How does a small protein grip a surface made largely of loops, where greasy side chains lie among charged groups and backbone atoms that water already satisfies? That was the problem posed by this site on a HIT-like protein from Bacillota. Every binding effect described here was computed rather than measured, as was every structure.

The target sequence was: MDDCIFCKIANKEIPSTKIYEDEYVYAFLDLNPQAKHHALIIPKQHSLSDINDIDEDNCEIIGRMFYAAKKVSDILGISKSGVRIINNTGKDAHQTVRHIHIHVLGGQDMAERLI

The 88-residue minibinder started as: GVKLKLEIYQIEDDGDGTWIFVYYLLIEVNNKTLYGPGELFLKEKPSAEVVSKRIIKMVEKNKEKFKENLEKIKKGIKEFLEEYFLNQ

This is the structural model for those sequences.
Amino acid sequence: MDDCIFCKIANKEIPSTKIYEDEYVYAFLDLNPQAKHHALIIPKQHSLSDINDIDEDNCEIIGRMFYAAKKVSDILGISKSGVRIINNTGKDAHQTVRHIHIHVLGGQDMAERLI
Amino acid sequence: GVKLKLEIYQIEDDGDGTWIFVYYLLIEVNNKTLYGPGELFLKEKPSAEVVSKRIIKMVEKNKEKFKENLEKIKKGIKEFLEEYFLNQ
Repeated sequence: MDDCIFCKIANKEIPSTKIYEDEYVYAFLDLNPQAKHHALIIPKQHSLSDINDIDEDNCEIIGRMFYAAKKVSDILGISKSGVRIINNTGKDAHQTVRHIHIHVLGGQDMAERLI
Repeated sequence: GVKLKLEIYQIEDDGDGTWIFVYYLLIEVNNKTLYGPGELFLKEKPSAEVVSKRIIKMVEKNKEKFKENLEKIKKGIKEFLEEYFLNQ
């Protein structure tokens, strides 16, 4: 999609602060972090909008995204202290960009309640 | 000097009076930078005034980085959004 902000970031059309990258995924910093460390991880290809697009034929990319979350956590120095990983799908979760992504949060106490 | 780039990617009525606004912001002052994608959840239809206030509030969290250039950055954001919404 030519007007997808995450596609442009993954294709290096617009600058971002890269944390990690491999053949499948790109990880970068959020502009307005919600925790001391807040990264976003996206597939480089725009094949899935949200978790409702996952099926048994395309789910491998989700594993690649979580492997990247491990790498990002190590790079940010939050593997030992704790990491929260979030996907927001749909209106109730306030999903904005329709290019599947996960948030990696850490570096501070993040209240025990999930909401 | 000061380099400011603001691009708008999504303006979407999410229902219930809530609007989604997705943007990209790049601010560069000498060797100091703030850039990346941003998003706003607004309780009214986006306008230059409403969006400017919210983006400027976020930029003000970085005022020590920009110091004397902060007012120039805020003016640039306001002017860009005023022009953008005038042409919509």

Each candidate was built on the working design, meaning the best one so far, and substitutions always refer to the binder.

In the model, Gly36Val appeared to leave the binder far worse at binding the target. Gly36, on the binder's third strand, had only grazed target Leu31, and the valine variant could not be placed reliably. Glycine has no side chain, so a branched replacement may simply have lacked room.

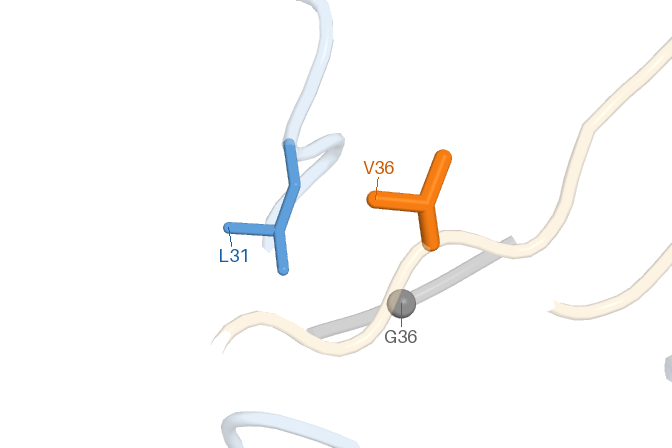
Gly36Val beside target Leu31, with the old side chain in gray, the new one in orange and the target in blue. Here and below, any dashes link polar atoms that lie close in one sampled model; some don't hold up in repeat predictions, and the text doesn't count them.

Leu26Gln+Met58Val had a favorable predicted effect and became the working design. On the second strand, glutamine lay against target Pro15 as leucine had, while on the first helix valine kept methionine's contacts with target Leu31 and Asn32. These unchanged partners did not explain the gain, and neither substitution could be credited alone.

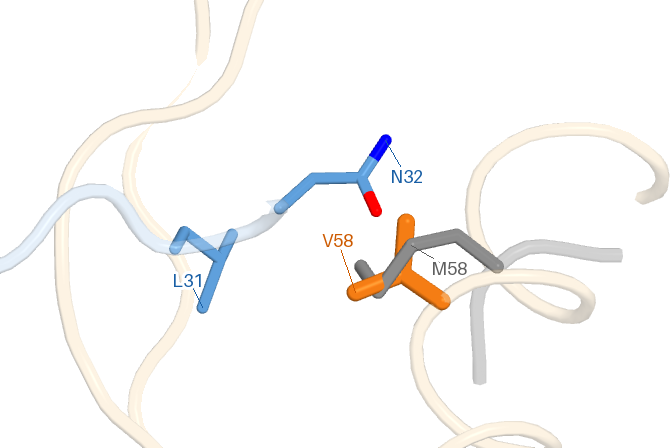
Met58Val with target Leu31 and Asn32.

Ile8Asn+Gln26Val probably impaired binding severely, according to the calculation. Binder position 8, on the first strand, made no lasting target contact in either form. Val26 lost glutamine's contact with target Pro15, and binder Tyr35 and Pro37 let go of target Thr17 and Phe6, respectively. Asparagine suits strands less well than isoleucine and might have unsettled the sheet, but it was not tested separately.

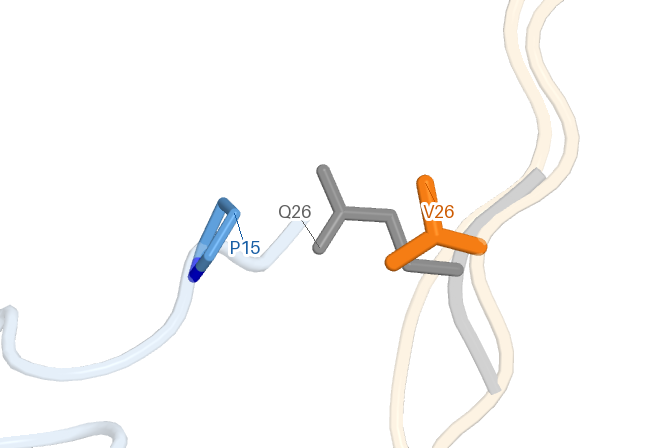
Gln26Val with target Pro15.

Relative to the working design, Tyr24Arg+Val58Ala gave a much poorer predicted binder. Tyr24, on the binder's second strand, had rested against target Ile5, Ile14 and Pro15 while hydrogen bonding to the Pro15 backbone. No dependable bound arrangement emerged. Placing a charge on that nonpolar patch could have been costly, as could trimming the helix side chain facing target Leu31 and Asn32.

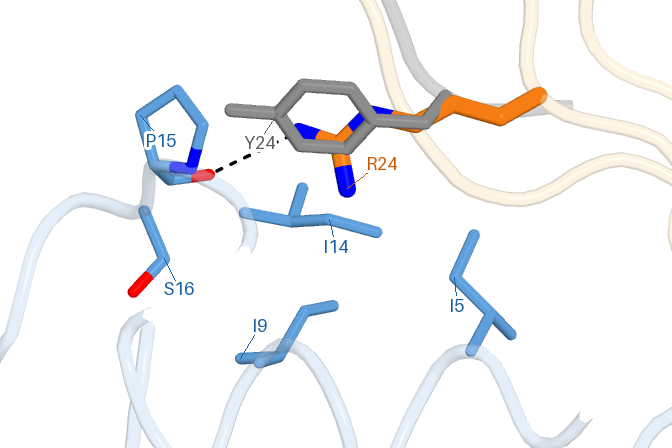
Tyr24Arg with target Ile5, Ile9, Ile14, Pro15 and Ser16.

The Glu7Ile+Glu12Gln candidate showed poorer modelled binding. Both substitutions lay on the first strand, where Glu7 had merely brushed target Ile14 but Glu12 had formed a salt bridge with target Arg98. Neither replacement held a stable contact, and the missing charge pair seemed the likelier cause.

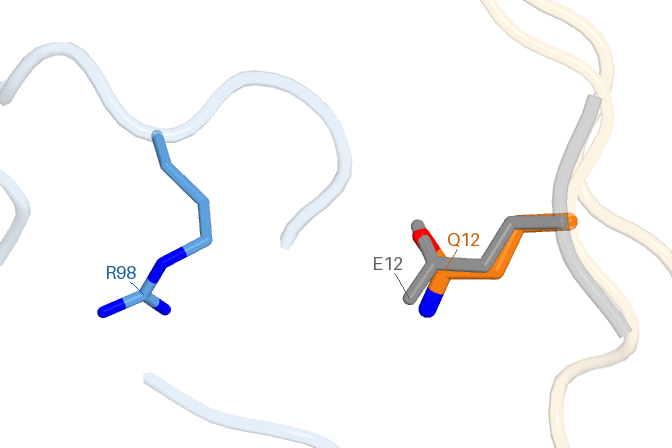
Glu12Gln with target Arg98.

Computed binding for Glu39Asn+Phe41Asn was essentially unaltered, and the pair was not kept. On the third strand, Asn39 preserved glutamate's hydrogen bond and packing with target Thr96, while Asn41 retained target His94 but lost Thr96. Nearby, the binder's Gly15 backbone gained a hydrogen bond to target Lys91 as binder Asp16 lost its salt bridge there. These and other shifts may have cancelled out.

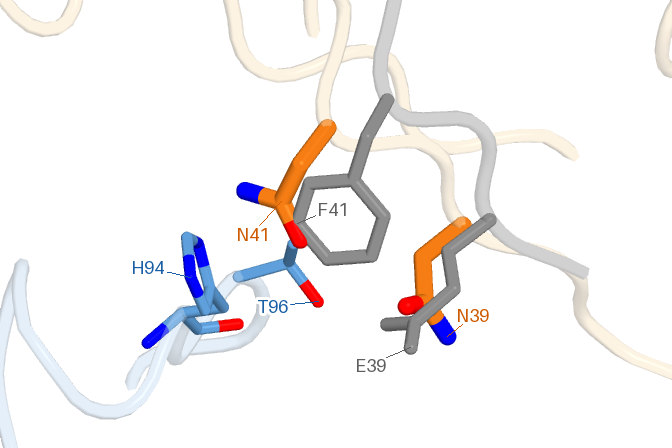
Phe41Asn and Glu39Asn with target His94 and Thr96.

Leu34Gly+Pro37Ala appeared to make the modelled binder far worse at holding the target. On the third strand, Leu34 had covered target Leu31, and Pro37 had nestled among target Ile5, Phe6, Ile9 and Phe28. The variant yielded no trustworthy complex, plausibly because the substitutions removed nonpolar surface and loosened the backbone together.

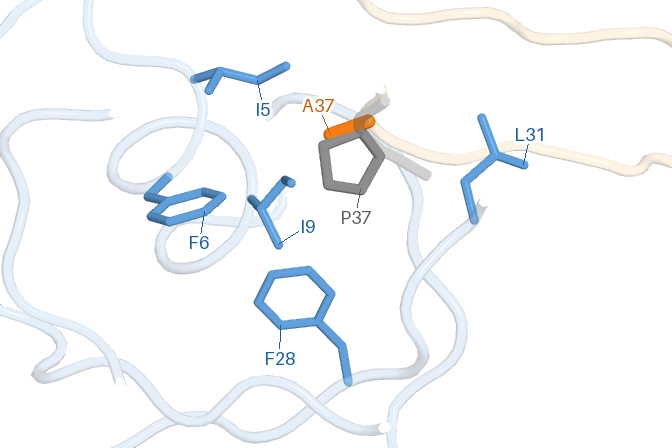
Pro37Ala with target Ile5, Phe6, Ile9, Phe28 and Leu31.

For Asp14Leu+Leu34Tyr+Gly36Ala+Pro37Tyr, the predicted effect was unfavorable. Binder loop position 14 exchanged a salt bridge with target Lys91 for packing, and Tyr34 and Ala36 both leaned on target Leu31. Tyr37 lost target Phe6 but reached Ser16 and Asp30, with hydrogen bonds to Asp30 and the Pro15 backbone. Meanwhile, binder Tyr23 and Leu25 came away from target Leu31, and binder Tyr24 stopped packing against target Pro15. A bulkier third strand may have gained its contacts at the second strand's expense.

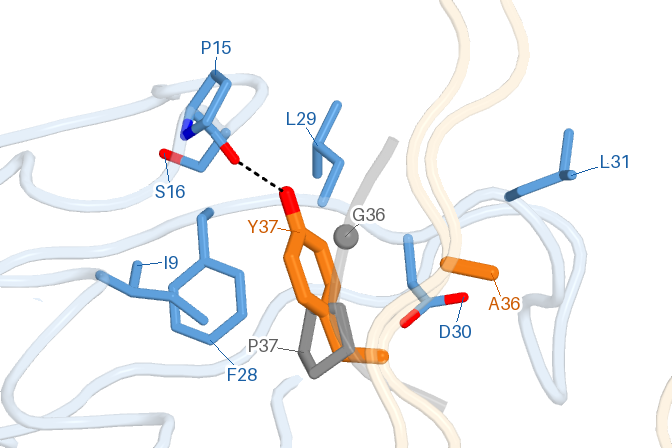
Pro37Tyr and Gly36Ala with target residues including Pro15, Phe28, Asp30 and Leu31.

Tyr24Gly was predicted to impair binding greatly. Tyrosine's packing against target Ile5, Ile14 and Pro15 and its hydrogen bond gave way to a faint touch on Ile5, and binder Tyr35 lost target Thr17. As a lone substitution, this isolated the importance of Tyr24, although glycine may have weakened the strand as well as vacating the patch.

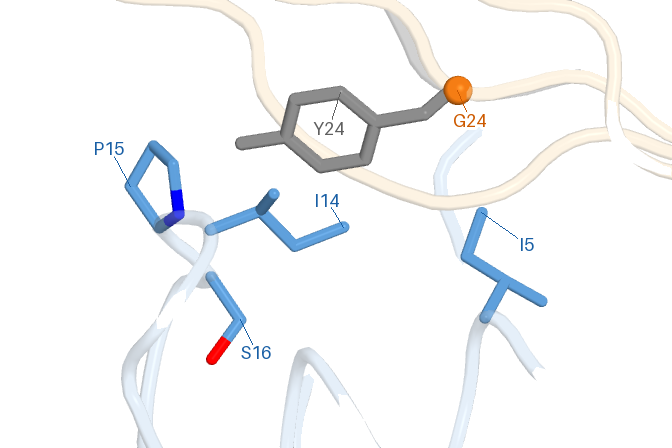
Tyr24Gly with target Ile5, Ile14, Pro15 and Ser16.

Compared with the working design, Val22Leu+Tyr23Glu+Tyr24Gln+Val58Ile made a far poorer binder in the calculation. On the second strand, Val22 had met target Ile5 and Val97, Tyr23 had met target Leu31, and Tyr24 had covered the target's Pro15 patch. Binder Val58 had bordered target Leu31 and Asn32. With no credible placement, new contacts could not be assigned, but swapping adjacent aromatic rings for flexible polar chains was a reasonable suspect.

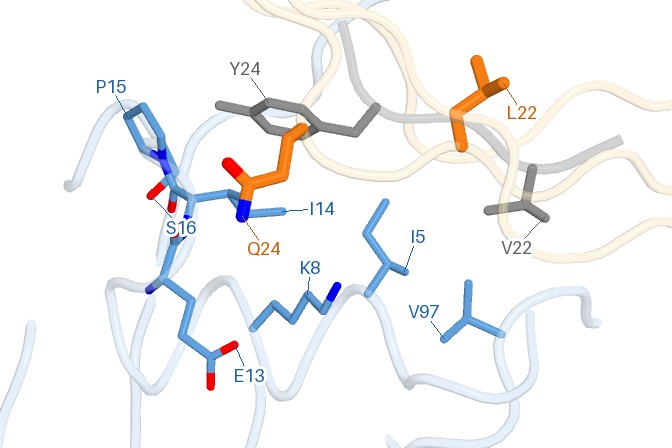
Tyr24Gln and Val22Leu, overlaid on the earlier design's pose, with target residues including Ile5, Ile14, Pro15 and Val97.

The Asp14Glu+Tyr24Phe candidate showed weaker predicted binding. Glu14 touched target Lys91 without retaining aspartate's salt bridge. Phe24 kept target Ile14 and Pro15 but lost Ile5 and, lacking a hydroxyl, the hydrogen bond to the backbone. Binder Gln26 also slipped off target Pro15. This suggested that tyrosine's hydroxyl mattered, though the loop substitution confounded the comparison.

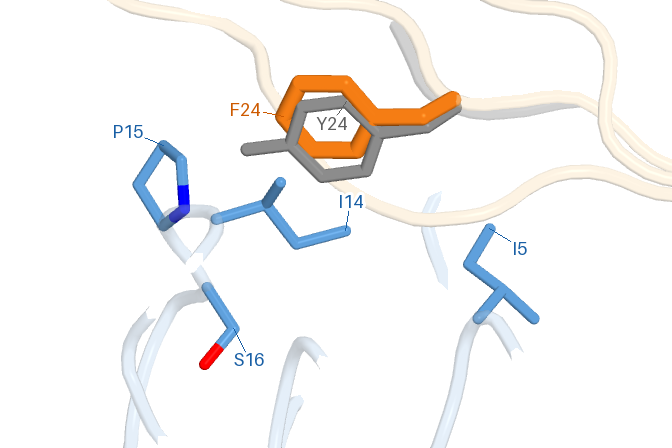
Tyr24Phe with target Ile5, Ile14, Pro15 and Ser16.

For Gly36Trp, computed binding was much weaker. Where glycine had skimmed target Leu31, the large indole left no convincing bound structure. Together with the valine result, this pointed to a tight spot where the binder's strand needed to pass close to the target.

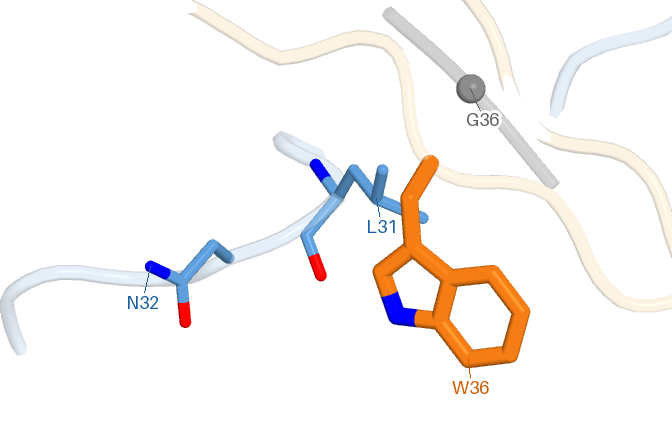
Gly36Trp, overlaid on the earlier design's pose, with target Leu31 and Asn32.

In the model, Thr18Ser+Tyr35Leu+Lys43Tyr+Asn62His appeared to leave the binder better at binding, and all four entered the working design. On the first helix, His62 hydrogen bonded to the target's Leu31 backbone and lay against Pro33, where asparagine had made no persistent contact. On the third strand, Leu35 kept target Pro15 and Ser16 but gave up Thr17. The previously unengaged loop positions 18 and 43 now brushed target Lys91 and His94, respectively.

Among other shifts, binder Lys61 gained a hydrogen bond to the target's Pro33 backbone and binder Asp14 paired with target Arg98, while binder Gln10 and Phe41 lost contacts with target Thr96. Closer engagement of the helix was an attractive explanation, but no substitution was isolated.

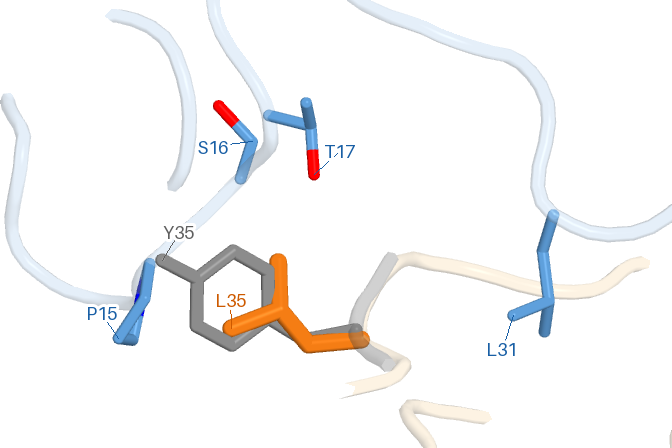
Tyr35Leu with target Pro15, Ser16, Thr17 and Leu31.

Asp14Leu alone had a favorable computed effect and was carried forward. The loop aspartate had made a backbone hydrogen bond to target Lys91 and a salt bridge with target Arg98, whereas leucine scarcely reached Arg98. Those local losses did not explain the improvement. It may have been indirect, since binder Phe41 regained target Thr96 and binder Tyr43 gained a hydrogen bond to target His94. The same substitution had appeared in an unfavorable combination earlier, a reminder that a group's result need not apply to each member.

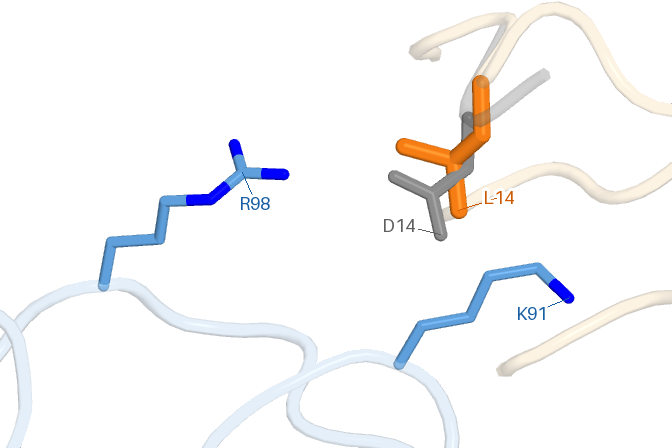
Asp14Leu with target Lys91 and Arg98.

Tyr24Ile+Leu25Phe+Leu34Ala+Leu35Ala probably impaired binding, judging by the prediction. Ile24 kept target Ile5 and Ile14 but lost both packing and hydrogen bonding with Pro15. Phe25 still covered target Leu31, Ala34 hardly reached it, and Ala35 retained target Pro15 without Ser16. New contacts between binder Tyr9 and target Asp3 apparently did not offset thinner packing across the second and third strands.

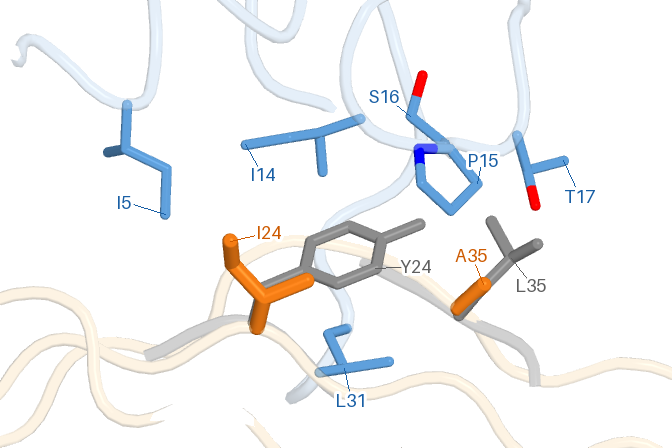
Tyr24Ile and Leu35Ala with target residues including Ile5, Ile14, Pro15 and Ser16.

Against the working design, Lys72Glu gave a roughly equivalent predicted binder and was not adopted. Neither side chain at this position on the second helix engaged the target, which presumably explained why reversing the charge mattered so little.

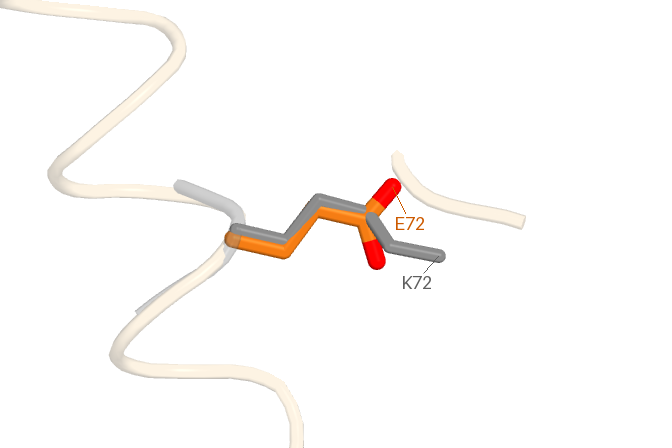
Lys72Glu, with no target residue near enough to be drawn.

The best design overall carried Asp14Leu+Thr18Ser+Leu26Gln+Tyr35Leu+Lys43Tyr+Met58Val+Asn62His. It was predicted to bind far better than the starting design, with a confidently modelled interface.

Its sequence was: GVKLKLEIYQIEDLGDGSWIFVYYLQIEVNNKTLLGPGELFLYEKPSAEVVSKRIIKVVEKHKEKFKENLEKIKKGIKEFLEEYFLNQ

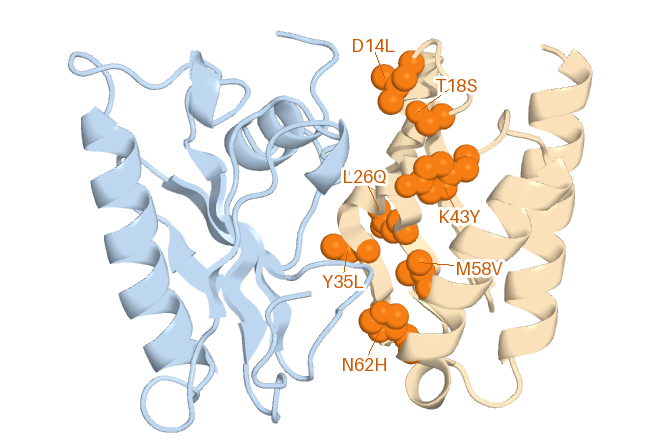
The whole final complex, with the target in pale blue, the binder in pale orange and side chains that differ from the start as orange spheres.

Taken together, the predictions favored a closely fitting, largely nonpolar sheet. Binder position 24 did best as tyrosine, with its ring against target Ile5, Ile14 and Pro15 and its hydroxyl bonded to the Pro15 backbone. Position 36 did best as glycine, next to a compact Pro37 among target Ile5, Phe6, Ile9 and Phe28. Binder Tyr23, Leu25, Leu34 and Val58 supplied hydrophobic cover for target Leu31.

Around that center, the favored design placed acidic Glu12 and Asp16 opposite target Arg98 and Lys91. Binder Glu39 and Tyr43 hydrogen bonded to target Thr96 and His94, and binder Lys61 and His62 to the target loop from Leu31 to Pro33, though none of these was tested singly. Salt bridges were not automatically useful, since position 14 did better as leucine. The predictions argued against branched or bulky residues at binder position 36 and against replacing Tyr24, and, on evidence from combinations only, against neutralizing Glu12 or shrinking the third strand's nonpolar side chains.